# Side-chain replacements in a minibinder against a DUF6817 protein

The target is a DUF6817 domain-containing protein from Gammaproteobacteria.

Target sequence: MLETDMRFEALEALGAGEFDHLNGSLISHLTGTFKMLKTWDAADYVCDAGLFHAAYGTAGFDDKMVSLSQRAKIAEVIGKEAEVLVYLYCSCDRDYVFDRTIGKAPIAFKDRFTNECFVLDEKQARDFCELTLANEFELFLTSDAFVAKYGAELYDLFENIQHYLTDTGVKAYQAFYAKAPELTQ

Starting binder sequence: SPENEEAVKILKELAEELQNLILETVAKYRKHEKDNAGAPPDDEEVQATLAELAATFKTLAAEMKTAYQMAMALLGPEEFASQFGFGSRRQ

Co-folded model of the target and the binder:
């Protein structure tokens, strides 16, 4: 019986299912990010990157499922274009990018794994920002505590990057904040 | 204990090896699906190969789960997450 999607099965087998018990809902969050991007009609490689966006961990968290030596195999599972975006997302030095340069065009980026700094091209910026919105917004829909703590800060972020976002992504976050106007101040 | 430290080291090495095998198996499965997307859905050779890969994957996934469960039993949840590269998002 081969009705199960092997991308989701791979994540569960690599530990996301076990870490649902330790880290709350890691597999649920990854799945929700994927579904949100699908709802926004994102390109398939962006959706797959959303599903795998924690593969190599993110800055400030050791929530990785595989080592960087496995990049080629991840690319075989989700496709090379999706894996390049997963790497970009995981490699983001948050302090450099979010606290200094995001919201400015062009976006200056720092890869925390290599310490290389560069400017995102248009495609990278659009893909990175779309994935960022999906990741943070999935947490908004599933955690009232997250909204209370970060909602105002993230409103400013989303406003600053909206020119990189799709119309559906912009409509989604604007509709959320319309129902919570206290977070826009 | 030194015995637990050695056991955890062995389990880490096994988990890394299983990760590699799992990723190889899943990649082969998805490649086979893609290469045969035009085939009839009941093509016997295509389905037999997918079933063999799914069975191999199921075996590897069970071994990985066992390895992680043994490591968690030796370390407890917090130390397991720390040593096996898992953490929570910044809140």
């Amino acid at each position: 019986m081969l009705e199960t999607d092997m991308r989701f099965e791979a994540l569960e087998a690599l530990g996301a299912g076990e870490f649902d018990h330790l880290n709350g809902s890691l597999i649920s969050h990854l799945t929700g990010t994927f579904k949100m991007l699908k709802t926004w009609d994102a390109a398939d490689y962006v959706c797959d990157a959303g599903l795998f966006h924690a593969a190599y961990g993110t800055a400030g968290f050791d929530d990785k499922m595989v080592s960087l030596s496995q990049r080629a195999k991840i690319a075989e599972v989700i496709g090379k274009e999706a894996e390049v975006l997963v790497y970009l997302y995981c490699s983001c030095d948050r302090d450099y990018v979010f606290d200094r340069t995001i919201g400015k065009a062009p976006i200056a980026f720092k890869d925390r794994f290599t310490n290389e700094c560069f400017v995102l091209d248009e495609k990278q910026a659009r893909d990175f920002c779309e994935l960022t919105l999906a990741n943070e917004f999935e947490l908004f829909l599933t955690s009232d505590a997250f909204v209370a703590k970060y909602g105002a800060e993230l409103y400013d972020l989303f406003e600053n990057i909206q020119h990189y976002l799709t119309d559906t992504g912009v409509k989604a976050y604007q509709a959320f904040y319309a129902k919570a106007p206290e977070l826009t101040q | 204990s030194p015995e637990n430290e050695e056991a955890v080291k062995i389990l880490k090495e096994l988990a890394e090896e299983l990760q590699n095998l799992i990723l190889e198996t899943v990649a082969k499965y998805r490649k086979h699906e893609k290469d045969n997307a035009g085939a009839p859905p009941d093509d016997e050779e295509v389905q037999a190969t997918l079933a063999e890969l799914a069975a191999t994957f199921k075996t590897l996934a069970a071994e990985m789960k066992t390895a992680y469960q043994m490591a968690m039993a030796l370390l407890g949840p917090e130390e397991f997450a720390s040593q096996f590269g898992f953490g929570s998002r910044r809140q």

All structures and binding effects described here come from computer models, and none is an experimental measurement.

Trial 1. The starting binder is the first template, meaning the best design so far, and it receives L23Q+G85N. L23, in helix 1, rests against target Q70, K73 and I74, while loop residue G85 shares a backbone hydrogen bond with target K64. Predicted affinity falls sharply. The variant cannot be placed reliably on the target. Losing either a hydrophobic side chain or glycine's flexibility could be responsible.

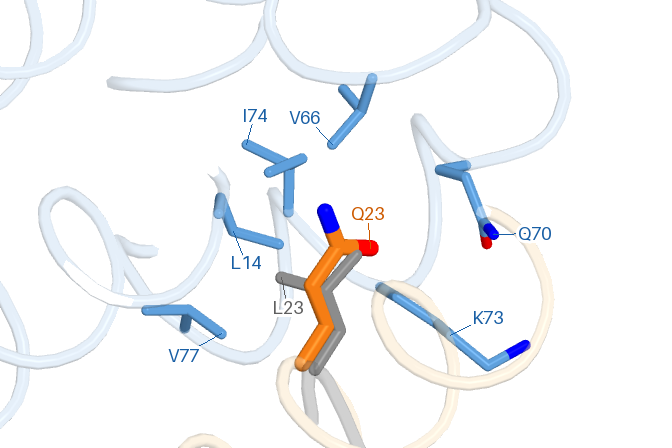
L23Q near target Q70, K73 and I74, with the old side chain gray, the new one orange and target residues blue. In every panel, a dashed line is a polar contact in that particular model; the text counts only contacts that most of the models share.

Trial 2. R89K alters a binder loop residue that lies against target F61. The prediction is essentially unchanged, and the template stays. Lysine only grazes target G60 and F61, which suggests that the arginine's closer contact contributes little.

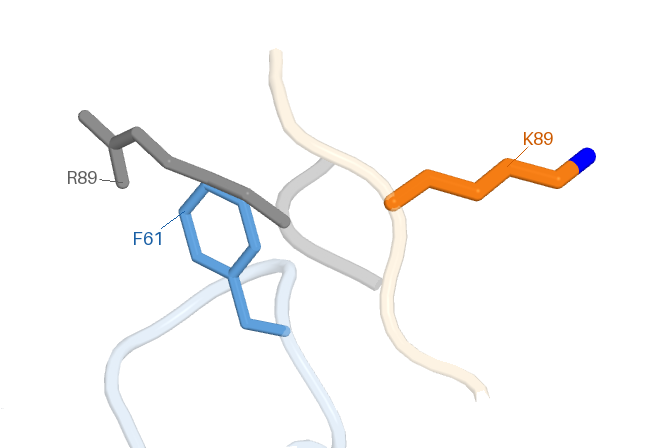
R89K beside target F61.

Trial 3. The binder's last residue, which hydrogen-bonds to target Y150, takes the replacement Q91D. The variant finishes level with the template and is not kept. Aspartate forms a salt bridge with target R94, so one polar contact may simply substitute for another.

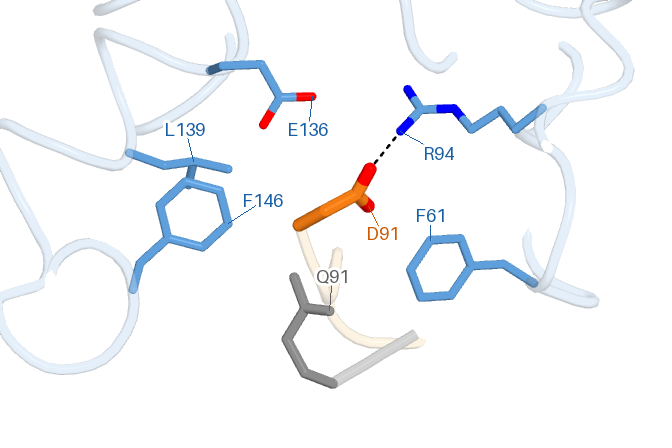
Q91D with target F61, R94 and L139.

Trial 4. V26Y+Q91F changes a helix 1 valine nestled among target M6, A10 and V77, along with the glutamine that bonds to target Y150. The pair comes out far behind in the prediction. No dependable binding geometry emerges. Tyrosine may be too large for the valine's space, although neither replacement is tested alone.

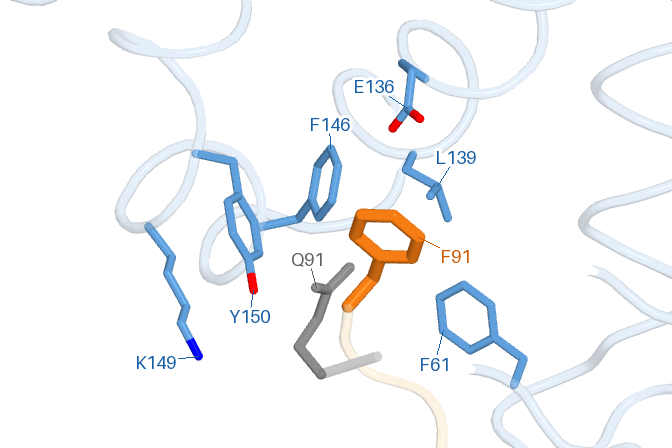
Q91F with target F146, K149 and Y150.

Trial 5. L23D replaces only the leucine that meets target Q70, K73 and I74. There is a large fall in predicted affinity, and the binder's position becomes uncertain. A likely reason is that aspartate is costly to strip of water and cannot match leucine's packing against target I74, even with the positive K73 nearby.

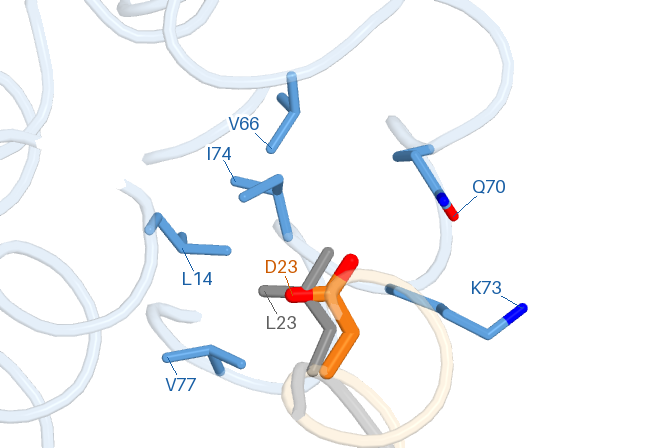
L23D among target K73, I74 and V77.

Trial 6. R89N puts a short, neutral side chain in place of the loop arginine on target F61. Predicted affinity holds steady, leaving the template as it is. Asparagine makes only faint contact with F61, but binder S88 now settles against that ring, so the loop may compensate by rearranging.

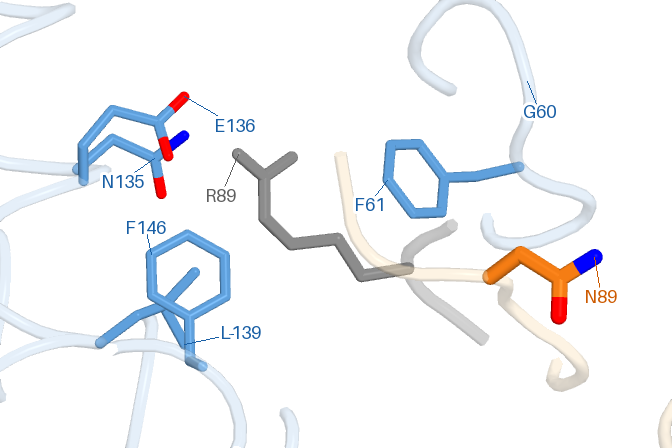
R89N near target G60, F61 and L139.

Trial 7. L23V shortens the side chain facing target Q70, K73 and I74 while keeping it hydrophobic. Predicted affinity falls, though less than with aspartate. The modelled complex is too uncertain to assign contacts. Valine probably has suitable chemistry but insufficient reach, and its branching close to the backbone also suits a helix less well.

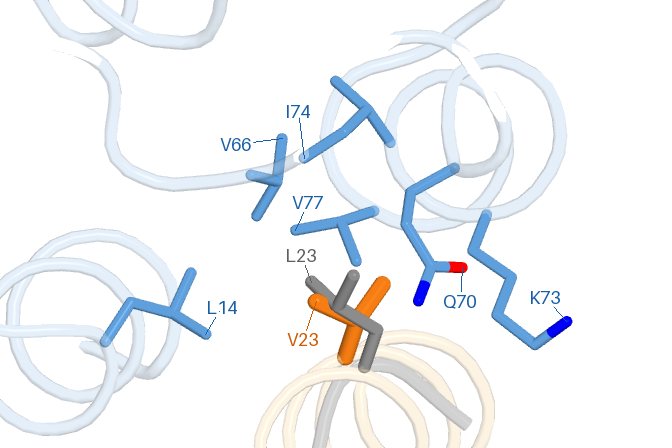
L23V with target L14, Q70, K73 and I74.

Trial 8. Q69R lies in helix 2, where the glutamine has no consistent contact with the target. The variant comes out neither ahead nor behind in the prediction and is set aside. Arginine forms a salt bridge with target E18, but binder F80 loses its packing with target L22, as does binder R89 with target F61. The gain and losses may cancel.

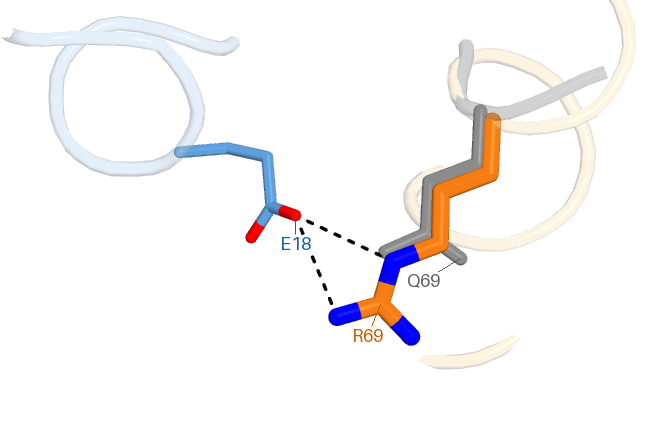
Q69R and target E18.

Trial 9. A27Y+R89V combines replacements at a helix 1 alanine touching target E76 and the loop arginine on target F61. Predicted affinity hardly moves, and neither is carried forward. Y27 still meets E76, while V89 lies against target H29 and L139. Binder L23 trades target Q70 for V77, and binder R30 stops packing against that valine. Both edited positions seem tolerant, though opposing effects could be hidden.

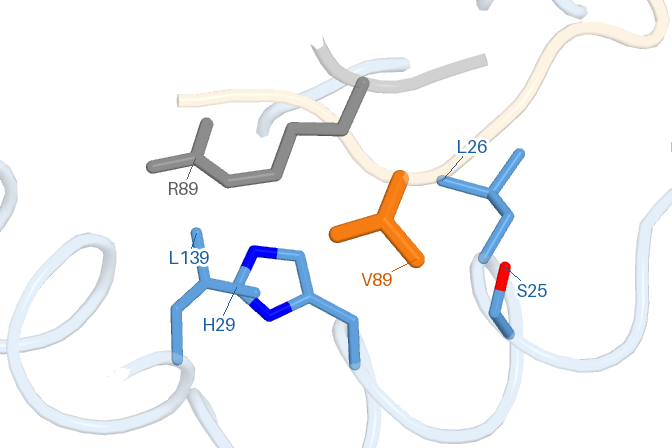
R89V with target L26, H29 and L139.

Trial 10. Next is R30Q+G87M. In helix 1, R30 contacts target R7 and V77 and hydrogen-bonds to the V77 backbone; in the loop, the G87 backbone bonds to target N23. Predicted affinity rises, and this variant becomes the template. Q30 keeps both interactions with V77 without placing a positive charge beside R7. M87 rests on target L26, and binder L23 loses contact with target Q70. Relief of charge repulsion and added hydrophobic contact are both plausible causes, which this trial cannot separate.

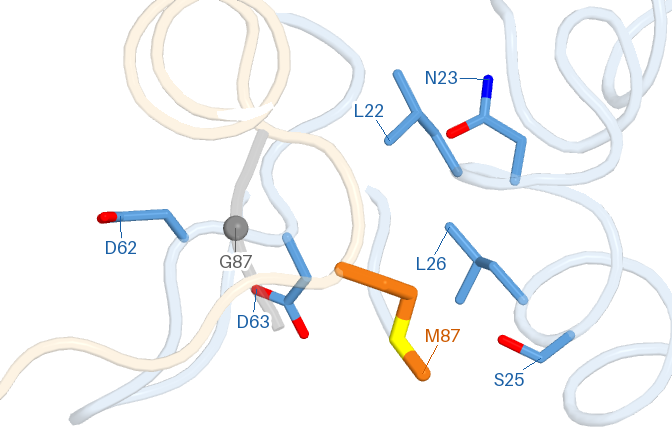
G87M near target N23, L26, D62 and D63.

Trial 11. M64L changes a helix 2 methionine that just brushes target A13. The variant comes out ahead in the prediction and is adopted as the template. Leucine touches target A13 and L14 only lightly, but binder K65 gains a salt bridge with target E18. The benefit may therefore be indirect, with the less flexible leucine helping to position its neighbor.

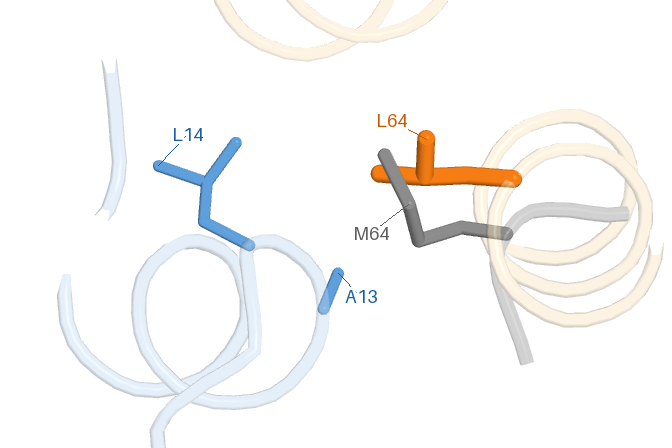
M64L beside target A13 and L14.

Trial 12. E24Q removes the charge from a helix 1 glutamate that lies along target K73 and forms a salt bridge with it. Predicted affinity falls. Glutamine keeps the packing but loses the bridge. Binder Q19 and N20 also lose hydrogen bonds to target Q70, which bonds instead to the backbone of binder E16, and binder K65 loses packing with target E18. The charge pair probably helps align the surrounding polar contacts.

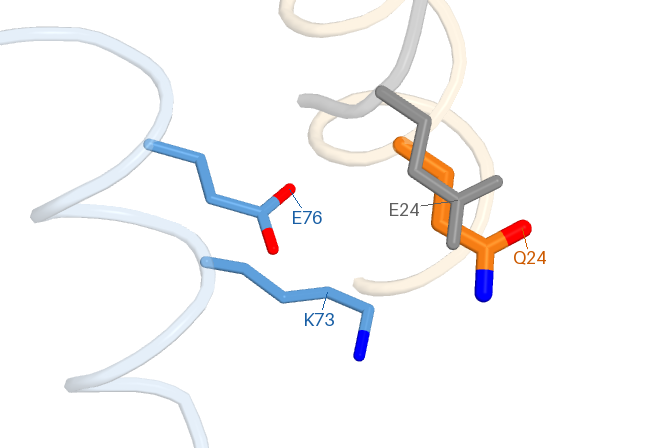
E24Q with target K73 and E76.

Trial 13. K65L replaces the helix 2 lysine that both packs against target E18 and pairs with its charge. The prediction puts this variant far behind the template, with no trustworthy bound arrangement. Leucine cannot form a salt bridge, so the target's carboxylate is presumably left without a partner.

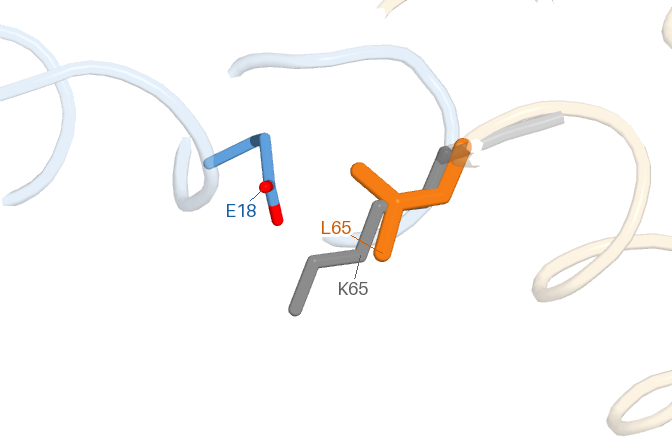
K65L opposite target E18.

Trial 14. A61L enlarges a helix 2 alanine in glancing contact with target A13. Predicted affinity falls steeply. Leucine reaches target E9, binder L64 and Y68 gain contacts with target A13, and binder Q69 meets target F19. However, binder F57 leaves A13, and binder K65 loses both its packing and its salt bridge with target E18. The extra bulk seems to displace helix 2, exchanging valuable contacts for poorer ones.

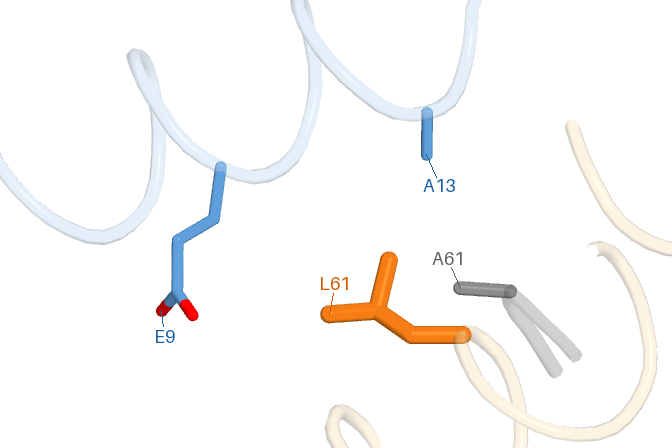
A61L near target E9 and A13.

Trial 15. K65I puts isoleucine in place of the lysine paired with target E18. A large drop in predicted affinity follows, and the binder again lacks a reliable placement. Two hydrophobic replacements with the same outcome point to the lost charge as the likely cause.

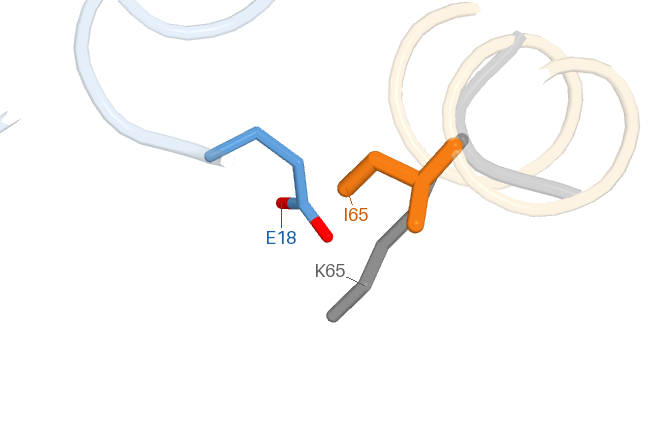
K65I opposite target E18.

Trial 16. A54Y introduces an aromatic ring at a helix 2 position with no lasting target contact. Predicted affinity rises, and the replacement joins the template. Tyrosine lies against target M6 and E9 and hydrogen-bonds to E9. The binder shifts on the target, and its V26 gains packing with target A10. The ring probably fills space that alanine cannot reach, offering both a nonpolar face and a polar hydroxyl.

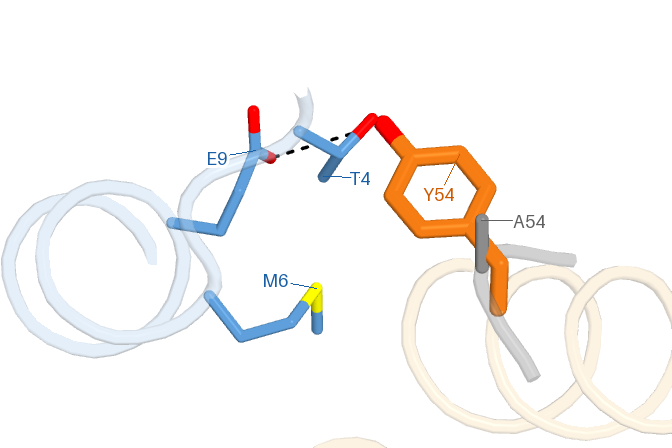
A54Y with target T4, M6 and E9.

The best design overall carries R30Q+A54Y+M64L+G87M. It comes out far ahead of the starting binder in the prediction, and its interface is modelled with confidence.

Final binder sequence: SPENEEAVKILKELAEELQNLILETVAKYQKHEKDNAGAPPDDEEVQATLAELYATFKTLAAELKTAYQMAMALLGPEEFASQFGFMSRRQ

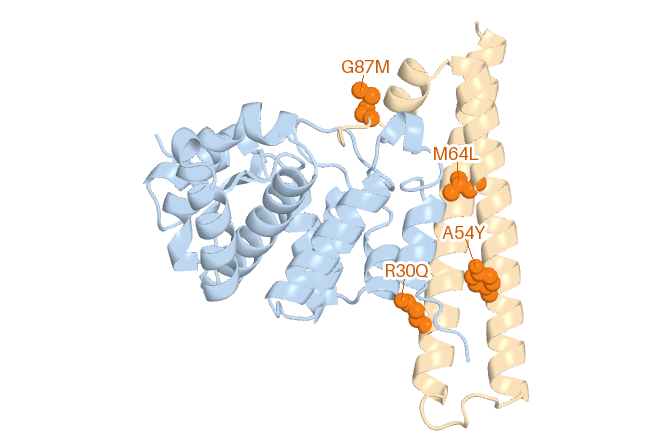
The final complex, with the target pale blue, the binder pale orange and side chains that differ from the start as orange spheres.

On binder helix 1, the predictions favor well-fitted hydrophobic side chains surrounded by complementary polar ones. Position 23 does best with leucine, against target K73, I74 and V77. Binder V26 fits among target M6, A10 and V77, though the evidence against enlarging it comes from a paired replacement. Position 24 favors a negative charge for target K73, alongside hydrogen bonds from binder Q19 and N20 to target Q70.

On helix 2, they favor tyrosine at 54 for target M6 and E9, a small residue at 61, leucine at 64, and positively charged lysine at 65 for target E18. Binder F57 covers the target helix from M6 to A13, and binder Y68, M72 and helix 3 residue F80 gather around target F19, but these positions are untested. Glutamine at 30 and methionine at 87 are favored as a pair, while loop position 89 accepts varied side chains and 91 tolerates aspartate.

The predictions argue against shortening or charging binder L23, neutralizing E24, adding bulk at A61 or making K65 hydrophobic. Added contacts appear to help when they leave the hydrophobic packing and the salt bridges to target E18 and K73 intact.